# Reading a nanobody interface, mutation by mutation

A glutamate sits in a loop among the helices of our target, a winged helix DNA-binding domain-containing protein from Chloroflexota. The binder facing it is a nanobody. All structures and outcomes here are predictions from a structural model, plausible but unverified.

Target sequence: MSELNSVIHQPIRLQIMSLVTSLDGEMHIEFTYLQKILQVTAGNLGAHLRKLEDEGFISIQKTFLSRKPHTYIETTPLGHQAFAEHVAALADILQQTPITKLDESN

Starting nanobody: EVQLVESGGGLVQPGRSLTLSCAASGFNVSIDRMGWYRQAPGKQRELVAAIFLELENYADSVKGRFTISRDNAKNSIYLQMNSLRPEDTALYYCAARKIYNPTYTYWGQGTQVTVSS

Computed backbone of the complex, before any changes:
Amino acid sequence: MSELNSVIHQPIRLQIMSLVTSLDGEMHIEFTYLQKILQVTAGNLGAHLRKLEDEGFISIQKTFLSRKPHTYIETTPLGHQAFAEHVAALADILQQTPITKLDESN
Amino acid sequence: EVQLVESGGGLVQPGRSLTLSCAASGFNVSIDRMGWYRQAPGKQRELVAAIFLELENYADSVKGRFTISRDNAKNSIYLQMNSLRPEDTALYYCAARKIYNPTYTYWGQGTQVTVSS
């Protein structure tokens, strides 16, 4: 039975994991693009990314593209697994809530 | 219930164009990660193009020739394939990852594209 992950179960960190996992292995997501989408300060985003990195769920990598530094974020195998388990736990909760059983005819 | 249905494949001559379509029931193409993959005989399946939010990515071999797009009203994605080459011959698959569960990829059954003189 999957359990909610307390590190991932935070509005900003949940969104980070969803976004970076969607691109896993095929596209890179940059810090500045994450900041734009999430509409948070660089400091706030940095703190959330550090928390996820400290748990081993993401990898923060730096590179140069066209002589400009770029910081991009990827999931790790551990993060991919942890997020999958977290999503499964959320689905279980949502299927068991009273609101999902309110199937009334209108 | 989810379903990805590709169409538009066929036999075409080198240098010609073809448009593939994928109807994506049970997905939301405006927010879900959508893509086209292909598999030629004896080769592994490979990414051709992907679209997610404002991001697009293309395999190097198709850059400048192929364009992925989406139509939110029809909940569909497309692959415009220009300047087709014999090496583009493959079974083309539509693929999707739901933004709320992106750890799983859904696949269509594929549409065949054959480029031959």
């Amino acid at each position: 039975m999957s359990e909610l992950n307390s590190v991932i179960h935070q509005p900003i960190r949940l969104q980070i994991m969803s976004l970076v996992t969607s691109l896993d292995g095929e596209m890179h997501i940059e810090f500045t693009y994450l900041q734009k989408i999430l509409q948070v300060t660089a400091g706030n985003l940095g703190a959330h990314l550090r928390k996820l990195e400290d748990e081993g769920f993401i990898s923060i990598q730096k590179t140069f593209l066209s002589r400009k530094p770029h910081t991009y974020i990827e999931t790790t195998p551990l993060g991919h697994q942890a997020f999958a388990e977290h999503v499964a736990a959320l689905a279980d909760i949502l299927q068991q809530t009273p609101i999902t059983k309110l199937d009334e005819s209108n | 219930e989810v379903q990805l249905v590709e169409s538009g494949g066929g036999l075409v001559q080198p240098g010609r164009s073809l448009t593939l379509s994928c109807a994506a029931s049970g997905f939301n193409v405006s927010i879900d990660r959508m893509g086209w993959y292909r598999q030629a005989p004896g080769k592994q399946r490979e990414l051709v193009a992907a679209i997610f939010l404002e991001l697009e990515n293309y395999a190097d071999s198709v850059k400048g020739r192929f364009t992925i797009s989406r139509d939110n009203a029809k909940n569909s994605i497309y692959l415009q394939m220009n300047s087709l080459r014999p090496e583009d011959t493959a079974l083309y698959y539509c693929a999707a990852r739901k933004i709320y569960n992106p750890t799983y990829t859904y696949w269509g059954q594929g549409t065949q594209v054959t480029v031959s003189s």

Numbering is sequential along each chain, not by an antibody scheme. Each round mutates the running best nanobody, initially the starting design.

## Round 1: R33I+R97E

Arg33 in CDR1 touches target Ser22 and forms a salt bridge with target Glu26, while Arg97 in CDR3 hydrogen-bonds to that serine's backbone. Is predicted binding stronger, weaker or unchanged with R33I+R97E?

Much weaker, with no reliable pose. Removing two positive charges and adding a negative one probably suits this acidic loop poorly.

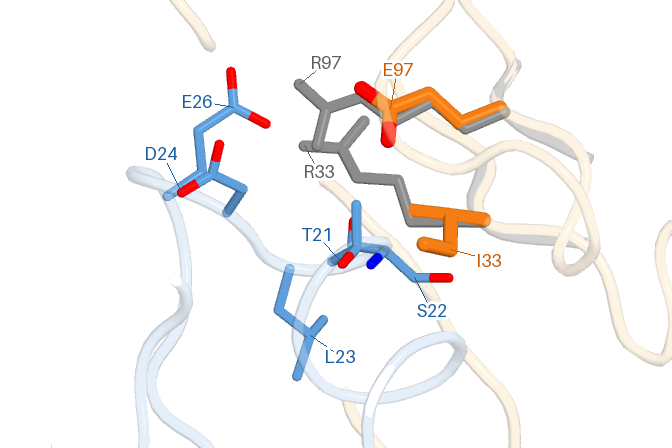
R33I+R97E overlaid on the earlier pose near target Ser22, Asp24 and Glu26, with old side chains gray, new ones orange and target residues blue. These views use one predicted model apiece and draw its polar contacts as dashes; a bond that most other predictions lack is treated as absent in the text.

## Round 2: R33K+N57D

Arg33 pairs with target Glu26, and CDR2's Asn57 hydrogen-bonds to that residue's backbone and touches target Met27. Keep or toss R33K+N57D?

Toss; predicted binding worsens, and the pose is uncertain. Lysine preserves the charge, so an aspartate near target Glu26 is the likelier culprit.

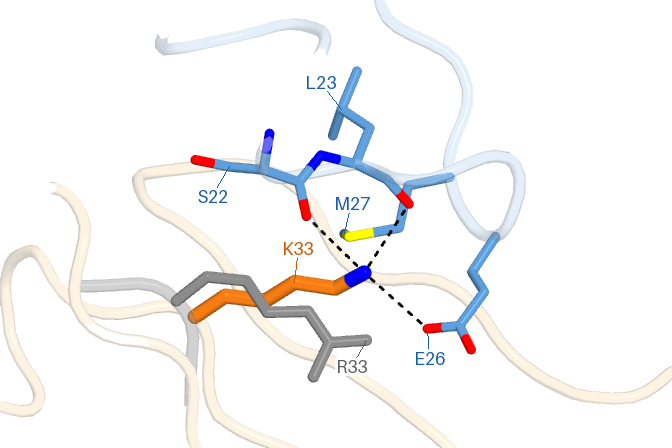
R33K beside target Ser22, Glu26 and Met27.

## Round 3: I99V+N101S+P102R

In CDR3, Ile99 makes a backbone hydrogen bond to target Ser18, Asn101 touches target Val87, and Pro102 nestles among target Ser18, Thr21, Ser22 and Phe83. What verdict would you give I99V+N101S+P102R?

Unfavourable; expected binding goes down. No dependable pose emerges, but arginine may be too large for proline's niche.

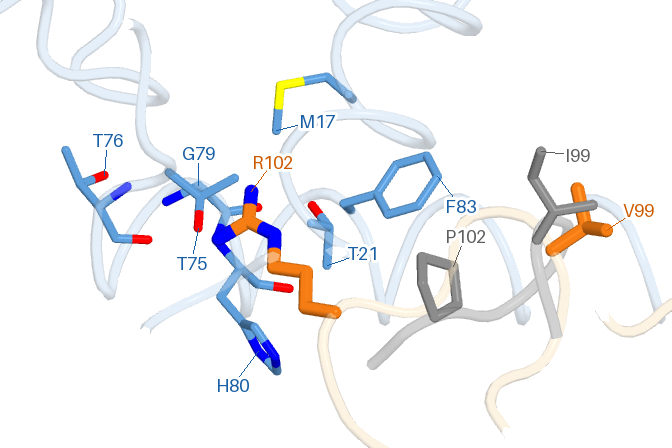
I99V+P102R overlaid on the earlier pose near target Thr21, His80 and Phe83.

## Round 4: R33H+E56M

Arg33 bridges to target Glu26, while CDR2's Glu56 only grazes target Met27. Does R33H+E56M strengthen modelled binding, weaken it or leave it alone?

It weakens it greatly, leaving the placement unclear. Histidine, mostly uncharged, probably cannot maintain the salt bridge.

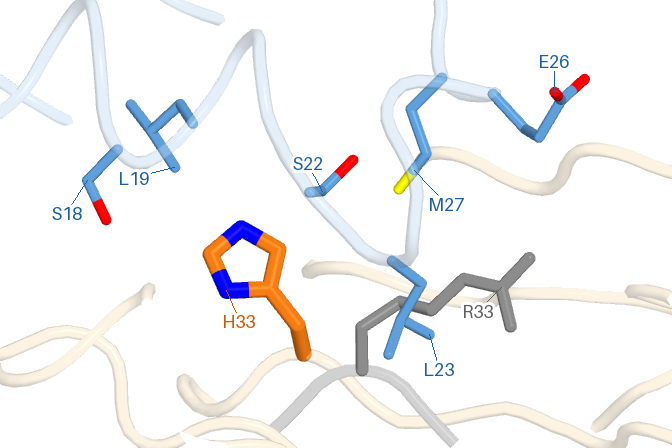
R33H near target Ser22 and Glu26.

## Round 5: L55V+I99H+P102H

CDR2's Leu55 rests against target Met27 and Tyr33; Ile99 and Pro102 meet the helix carrying target Ser18. Would you keep L55V+I99H+P102H?

No; predicted binding falls sharply, with no settled pose. Histidines might crowd the helix, and the shorter valine might lose hydrophobic contact.

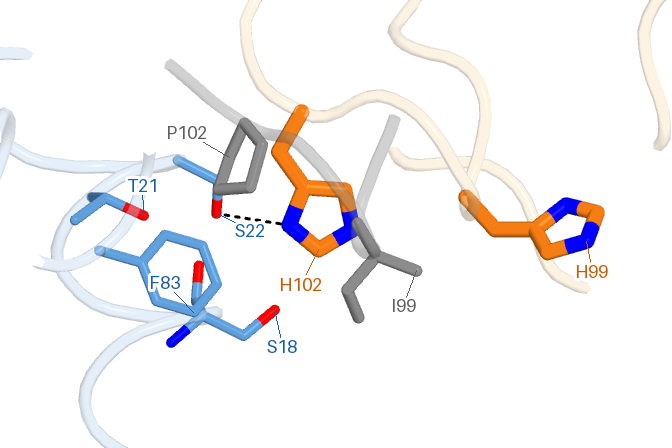
I99H+P102H near target Ser18, Thr21, Ser22 and Phe83.

## Round 6: N57V+R97Y+N101V

Asn57 and Arg97 hydrogen-bond to the target backbone at Glu26 and Ser22 respectively, and Asn101 touches target Val87. How would you judge N57V+R97Y+N101V?

Very unfavourable for computed binding. The new contacts are uncertain, but valine's side chain cannot hydrogen-bond and tyrosine lacks arginine's charge; either could matter.

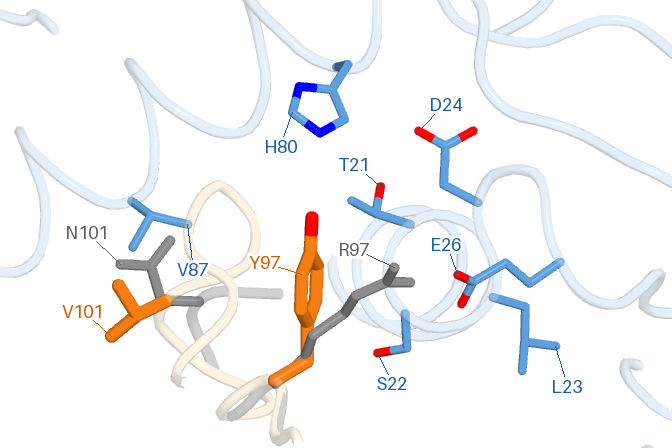
R97Y+N101V overlaid on the earlier pose near target Ser22, Asp24 and Val87.

## Round 7: E54Q+R97I

CDR2's Glu54 contacts target Tyr33 and forms a salt bridge with target Lys36; Arg97 bonds to target Ser22. Would you sort E54Q+R97I as stronger, weaker or unchanged?

Far weaker, by prediction, and without a trustworthy pose. Both mutations remove charges that plausibly complement the target's.

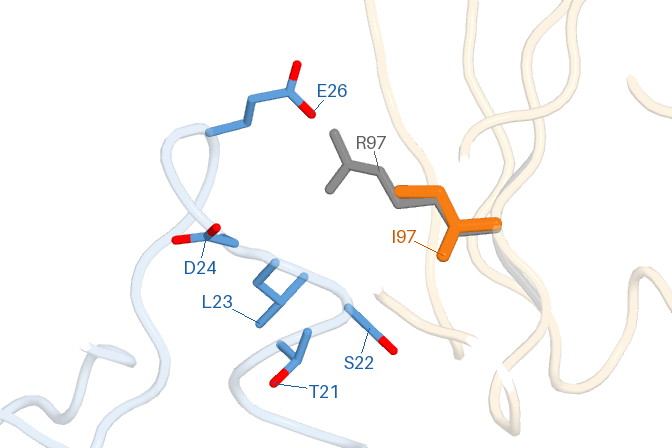
R97I overlaid on the earlier pose near target Ser22 and Asp24.

## Round 8: N57L+N101R

Asn57 bonds to the backbone of target Glu26, and Asn101 lies against target Val87. Keep or toss N57L+N101R?

Toss; expected binding drops steeply, and the pose is unresolved. Leucine resembles asparagine in size but lacks its amide, which may explain the drop, although the bulky arginine could contribute.

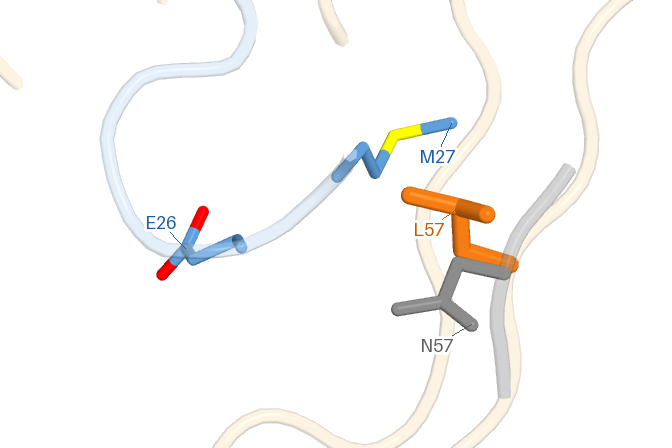
N57L overlaid on the earlier pose beside target Glu26 and Met27.

## Round 9: I31K+A50F

CDR1's Ile31 has no consistent target contact, and CDR2's Ala50 just brushes target Met27. What is your verdict on I31K+A50F?

Favourable; predicted binding goes up, making this the running best. Phe50 lies against target Leu23 and Met27, and binder Leu55 also reaches that leucine, though binder Arg33 no longer leans on target Ser22. Added hydrophobic packing probably helps. Lys31 makes no steady contact, but an indirect contribution remains possible.

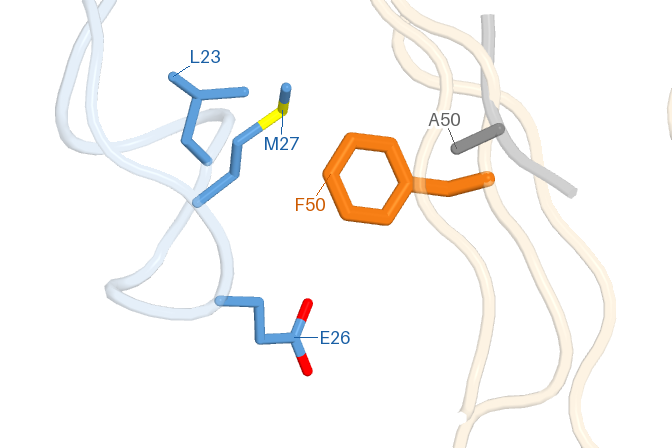
A50F beside target Leu23, Glu26 and Met27.

## Round 10: F50A+L53Y+R97K

Phe50 covers target Leu23 and Met27, and CDR2's Leu53 skims target Leu19 and Tyr33. Arg97 bonds to target Ser22 and now also pairs with target Asp24. Is F50A+L53Y+R97K a stronger, weaker or equal binder?

Stronger, as modelled, and it becomes the running best. Tyr53 settles against target Leu19, Tyr33 and Ile37, while Lys97 keeps the salt bridge but loses the backbone bond. Binder Leu55 gives up target Leu23 and Met27, whereas binder Arg33 and Tyr37 engage target Ser22 and Glu26 respectively. The new ring may more than repay the lost one, though no mutation is isolated.

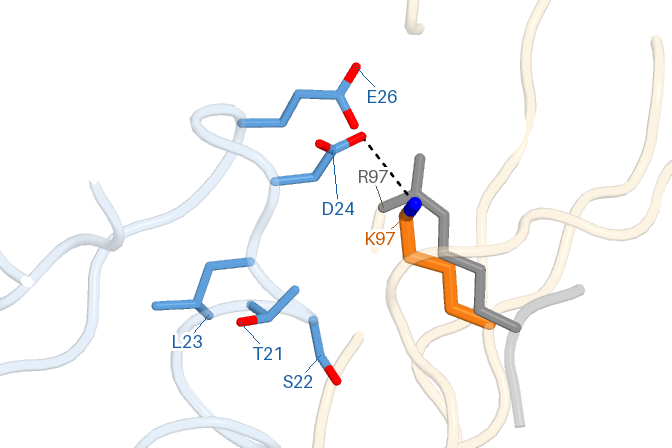
R97K beside target Ser22 and Asp24.

## Round 11: F27Y+E54M+N57F

CDR1's Phe27 has no stable target contact, Glu54 pairs with target Lys36, and Asn57 bonds to target Glu26. Is F27Y+E54M+N57F worth keeping?

No; predicted binding is much worse, with no clear pose. Hydrophobic replacements at 54 and 57 presumably forfeit those polar interactions.

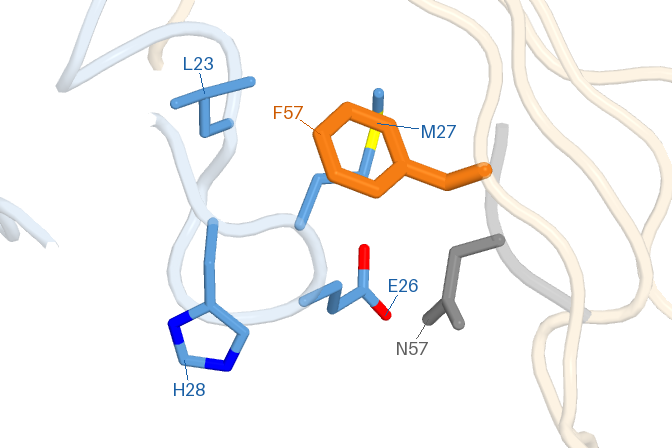
N57F near target Glu26, Met27 and His28.

## Round 12: I51L+E54N+I99L

CDR2's Ile51 grazes target Met27, Glu54 engages target Tyr33 and Lys36, and Ile99 meets target Ser18 and Leu19. How would you rate I51L+E54N+I99L?

Strongly unfavourable for predicted binding. The backbone hydrogen bonds survive, but Asn54 loses the salt bridge and tyrosine packing, Leu99 loses target Leu19, and Leu51 has no steady contact. Backbone bonds alone seem unable to compensate for lost side-chain contacts.

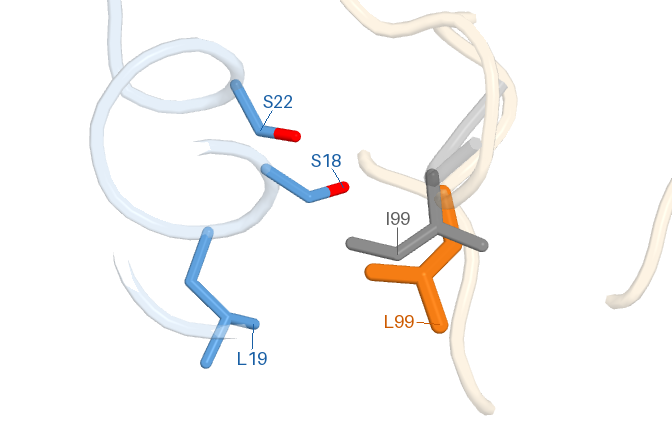
I99L beside target Ser18, Leu19 and Ser22.

## Round 13: R33G+Y100G+T103P

Arg33 holds target Ser22 and Glu26. In CDR3, Tyr100 brushes target Ser18 and Val87, and Thr103 rests on target His80 and Ala84. Does R33G+Y100G+T103P raise, lower or preserve expected binding?

It lowers it greatly, and the placement becomes doubtful. Glycine cannot form the salt bridge, and the other mutations may distort CDR3.

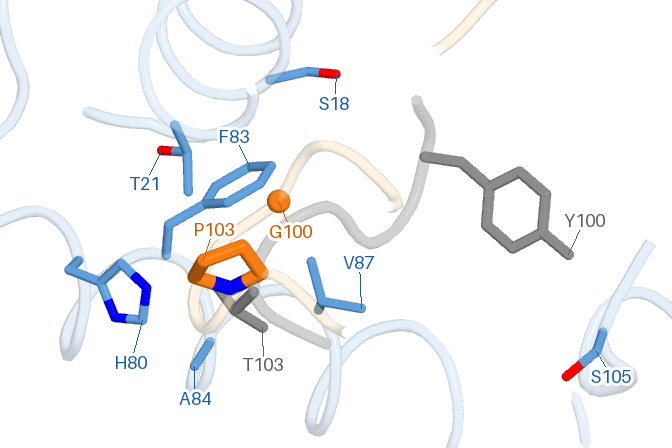
Y100G+T103P overlaid on the earlier pose near target His80, Ala84 and Val87.

## Round 14: R33K+Y53F

Arg33 bonds to target Ser22 and Glu26, while Tyr53 sits against target Leu19, Tyr33 and Ile37. Keep or toss R33K+Y53F?

Keep; predicted binding improves, giving a new running best. Lys33 retains the salt bridge and touches target Ser22 and Met27, while binder Ala50 loses its packing against that methionine. Phe53 keeps the same partners, suggesting the hydroxyl is dispensable. Either mutation could supply the gain.

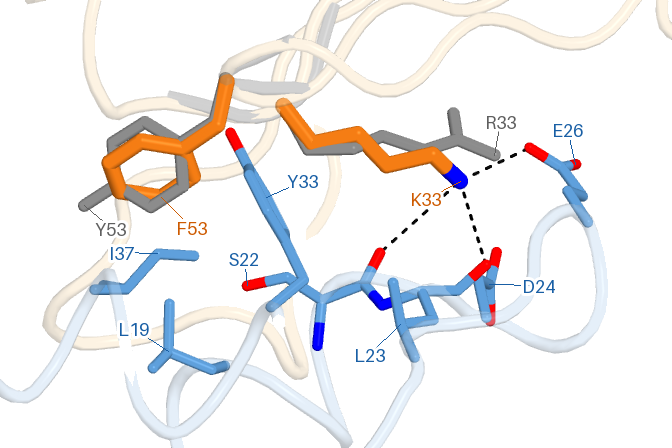
R33K+Y53F near target Leu19, Ser22, Glu26, Tyr33 and Ile37.

## Round 15: E54D+T103S

Glu54 reaches target Tyr33 and Lys36, and Thr103 contacts target His80 and Ala84. What verdict fits E54D+T103S?

Unfavourable; computed binding declines. Asp54 adds a hydrogen bond to target Tyr33 but loses the salt bridge, Ser103 only skims the target, and binder Lys97 slips off target Ser22. Both replacements may simply be a carbon too small.

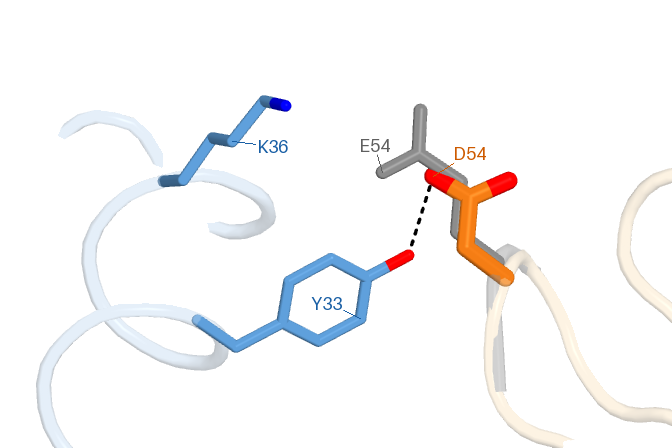
E54D beside target Tyr33 and Lys36.

## Round 16: K33Y+K97D

Lys33 and Lys97 pair with target Glu26 and Asp24 respectively. Where does K33Y+K97D belong: stronger, weaker or unchanged?

Much weaker in predicted binding, with no convincing pose. As in round 1, the acidic loop loses its positive partners and probably repels the added carboxylate.

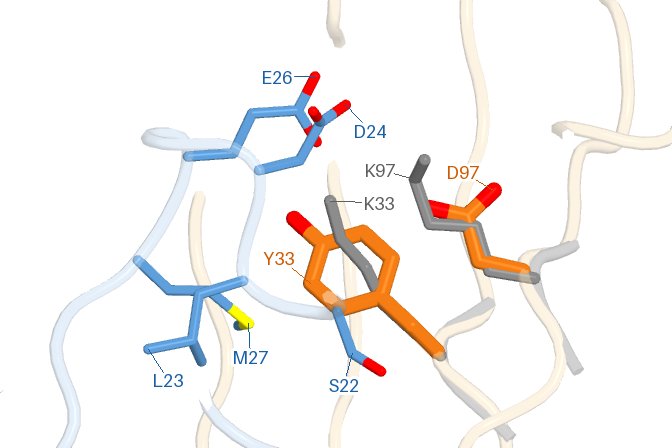
K33Y+K97D overlaid on the earlier pose near target Asp24 and Glu26.

## Round 17: A50K+N101D+P102S

Ala50 lightly touches target Glu26 and Met27, Asn101 meets target Val87, and Pro102 fills the niche by target Thr21 and Phe83. Would you keep or toss A50K+N101D+P102S?

Toss; expected binding worsens greatly. With no reliable contacts to explain it, burying new charges and losing proline's fit are only possible causes.

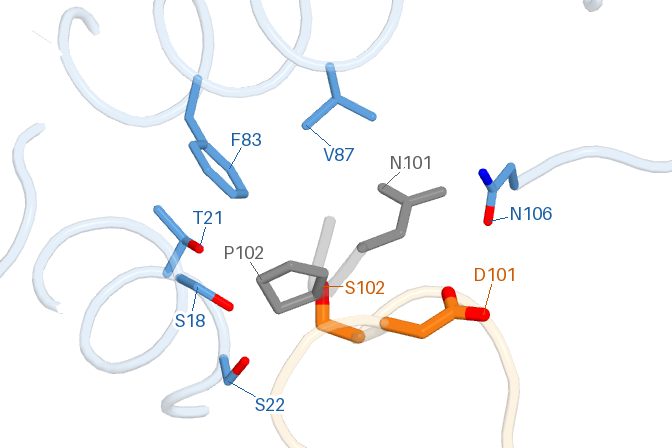
N101D+P102S near target Thr21, Phe83 and Val87.

## The design carrying I31K+R33K+L53F+R97K

The best design overall comes from round 14. Its predicted binding is far better than the start's, and its interface is modelled with moderate confidence.

Final nanobody: EVQLVESGGGLVQPGRSLTLSCAASGFNVSKDKMGWYRQAPGKQRELVAAIFFELENYADSVKGRFTISRDNAKNSIYLQMNSLRPEDTALYYCAAKKIYNPTYTYWGQGTQVTVSS

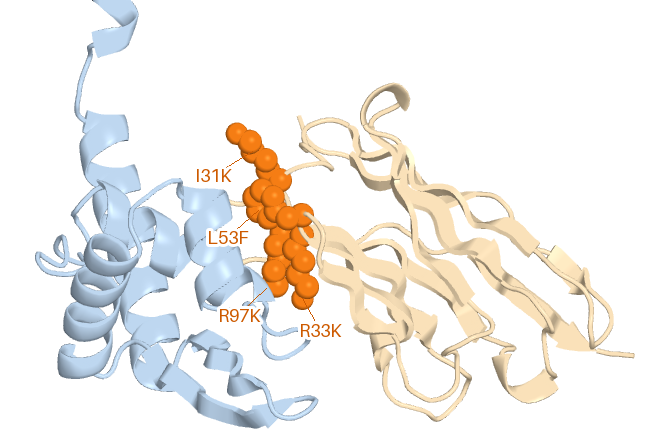
The whole complex, with the target pale blue, the binder pale orange and the I31K+R33K+L53F+R97K side chains as orange spheres.

## What this target wants

Because mutations come in groups, these preferences are inferences. The predictions favor positive side chains at binder positions 33 and 97, lysines in the best design, facing target Glu26 and Asp24. Binder Asn57 and framework residues Tyr37 and Leu47 also hold that glutamate.

In CDR2, they favor aromatic rings at 52 and 53 and leucine at 55, covering target Leu19, Leu23, Met27, Tyr33 and Ile37, plus a glutamate at 54 long enough to reach target Lys36. In CDR3, they favor retaining Ile99, Asn101, Pro102 and Thr103 against the target's helices.

They disfavor neutral or acidic residues at binder 33 and 97, hydrophobic or acidic ones at 57, shorter or uncharged ones at 54, and replacing the proline at 102.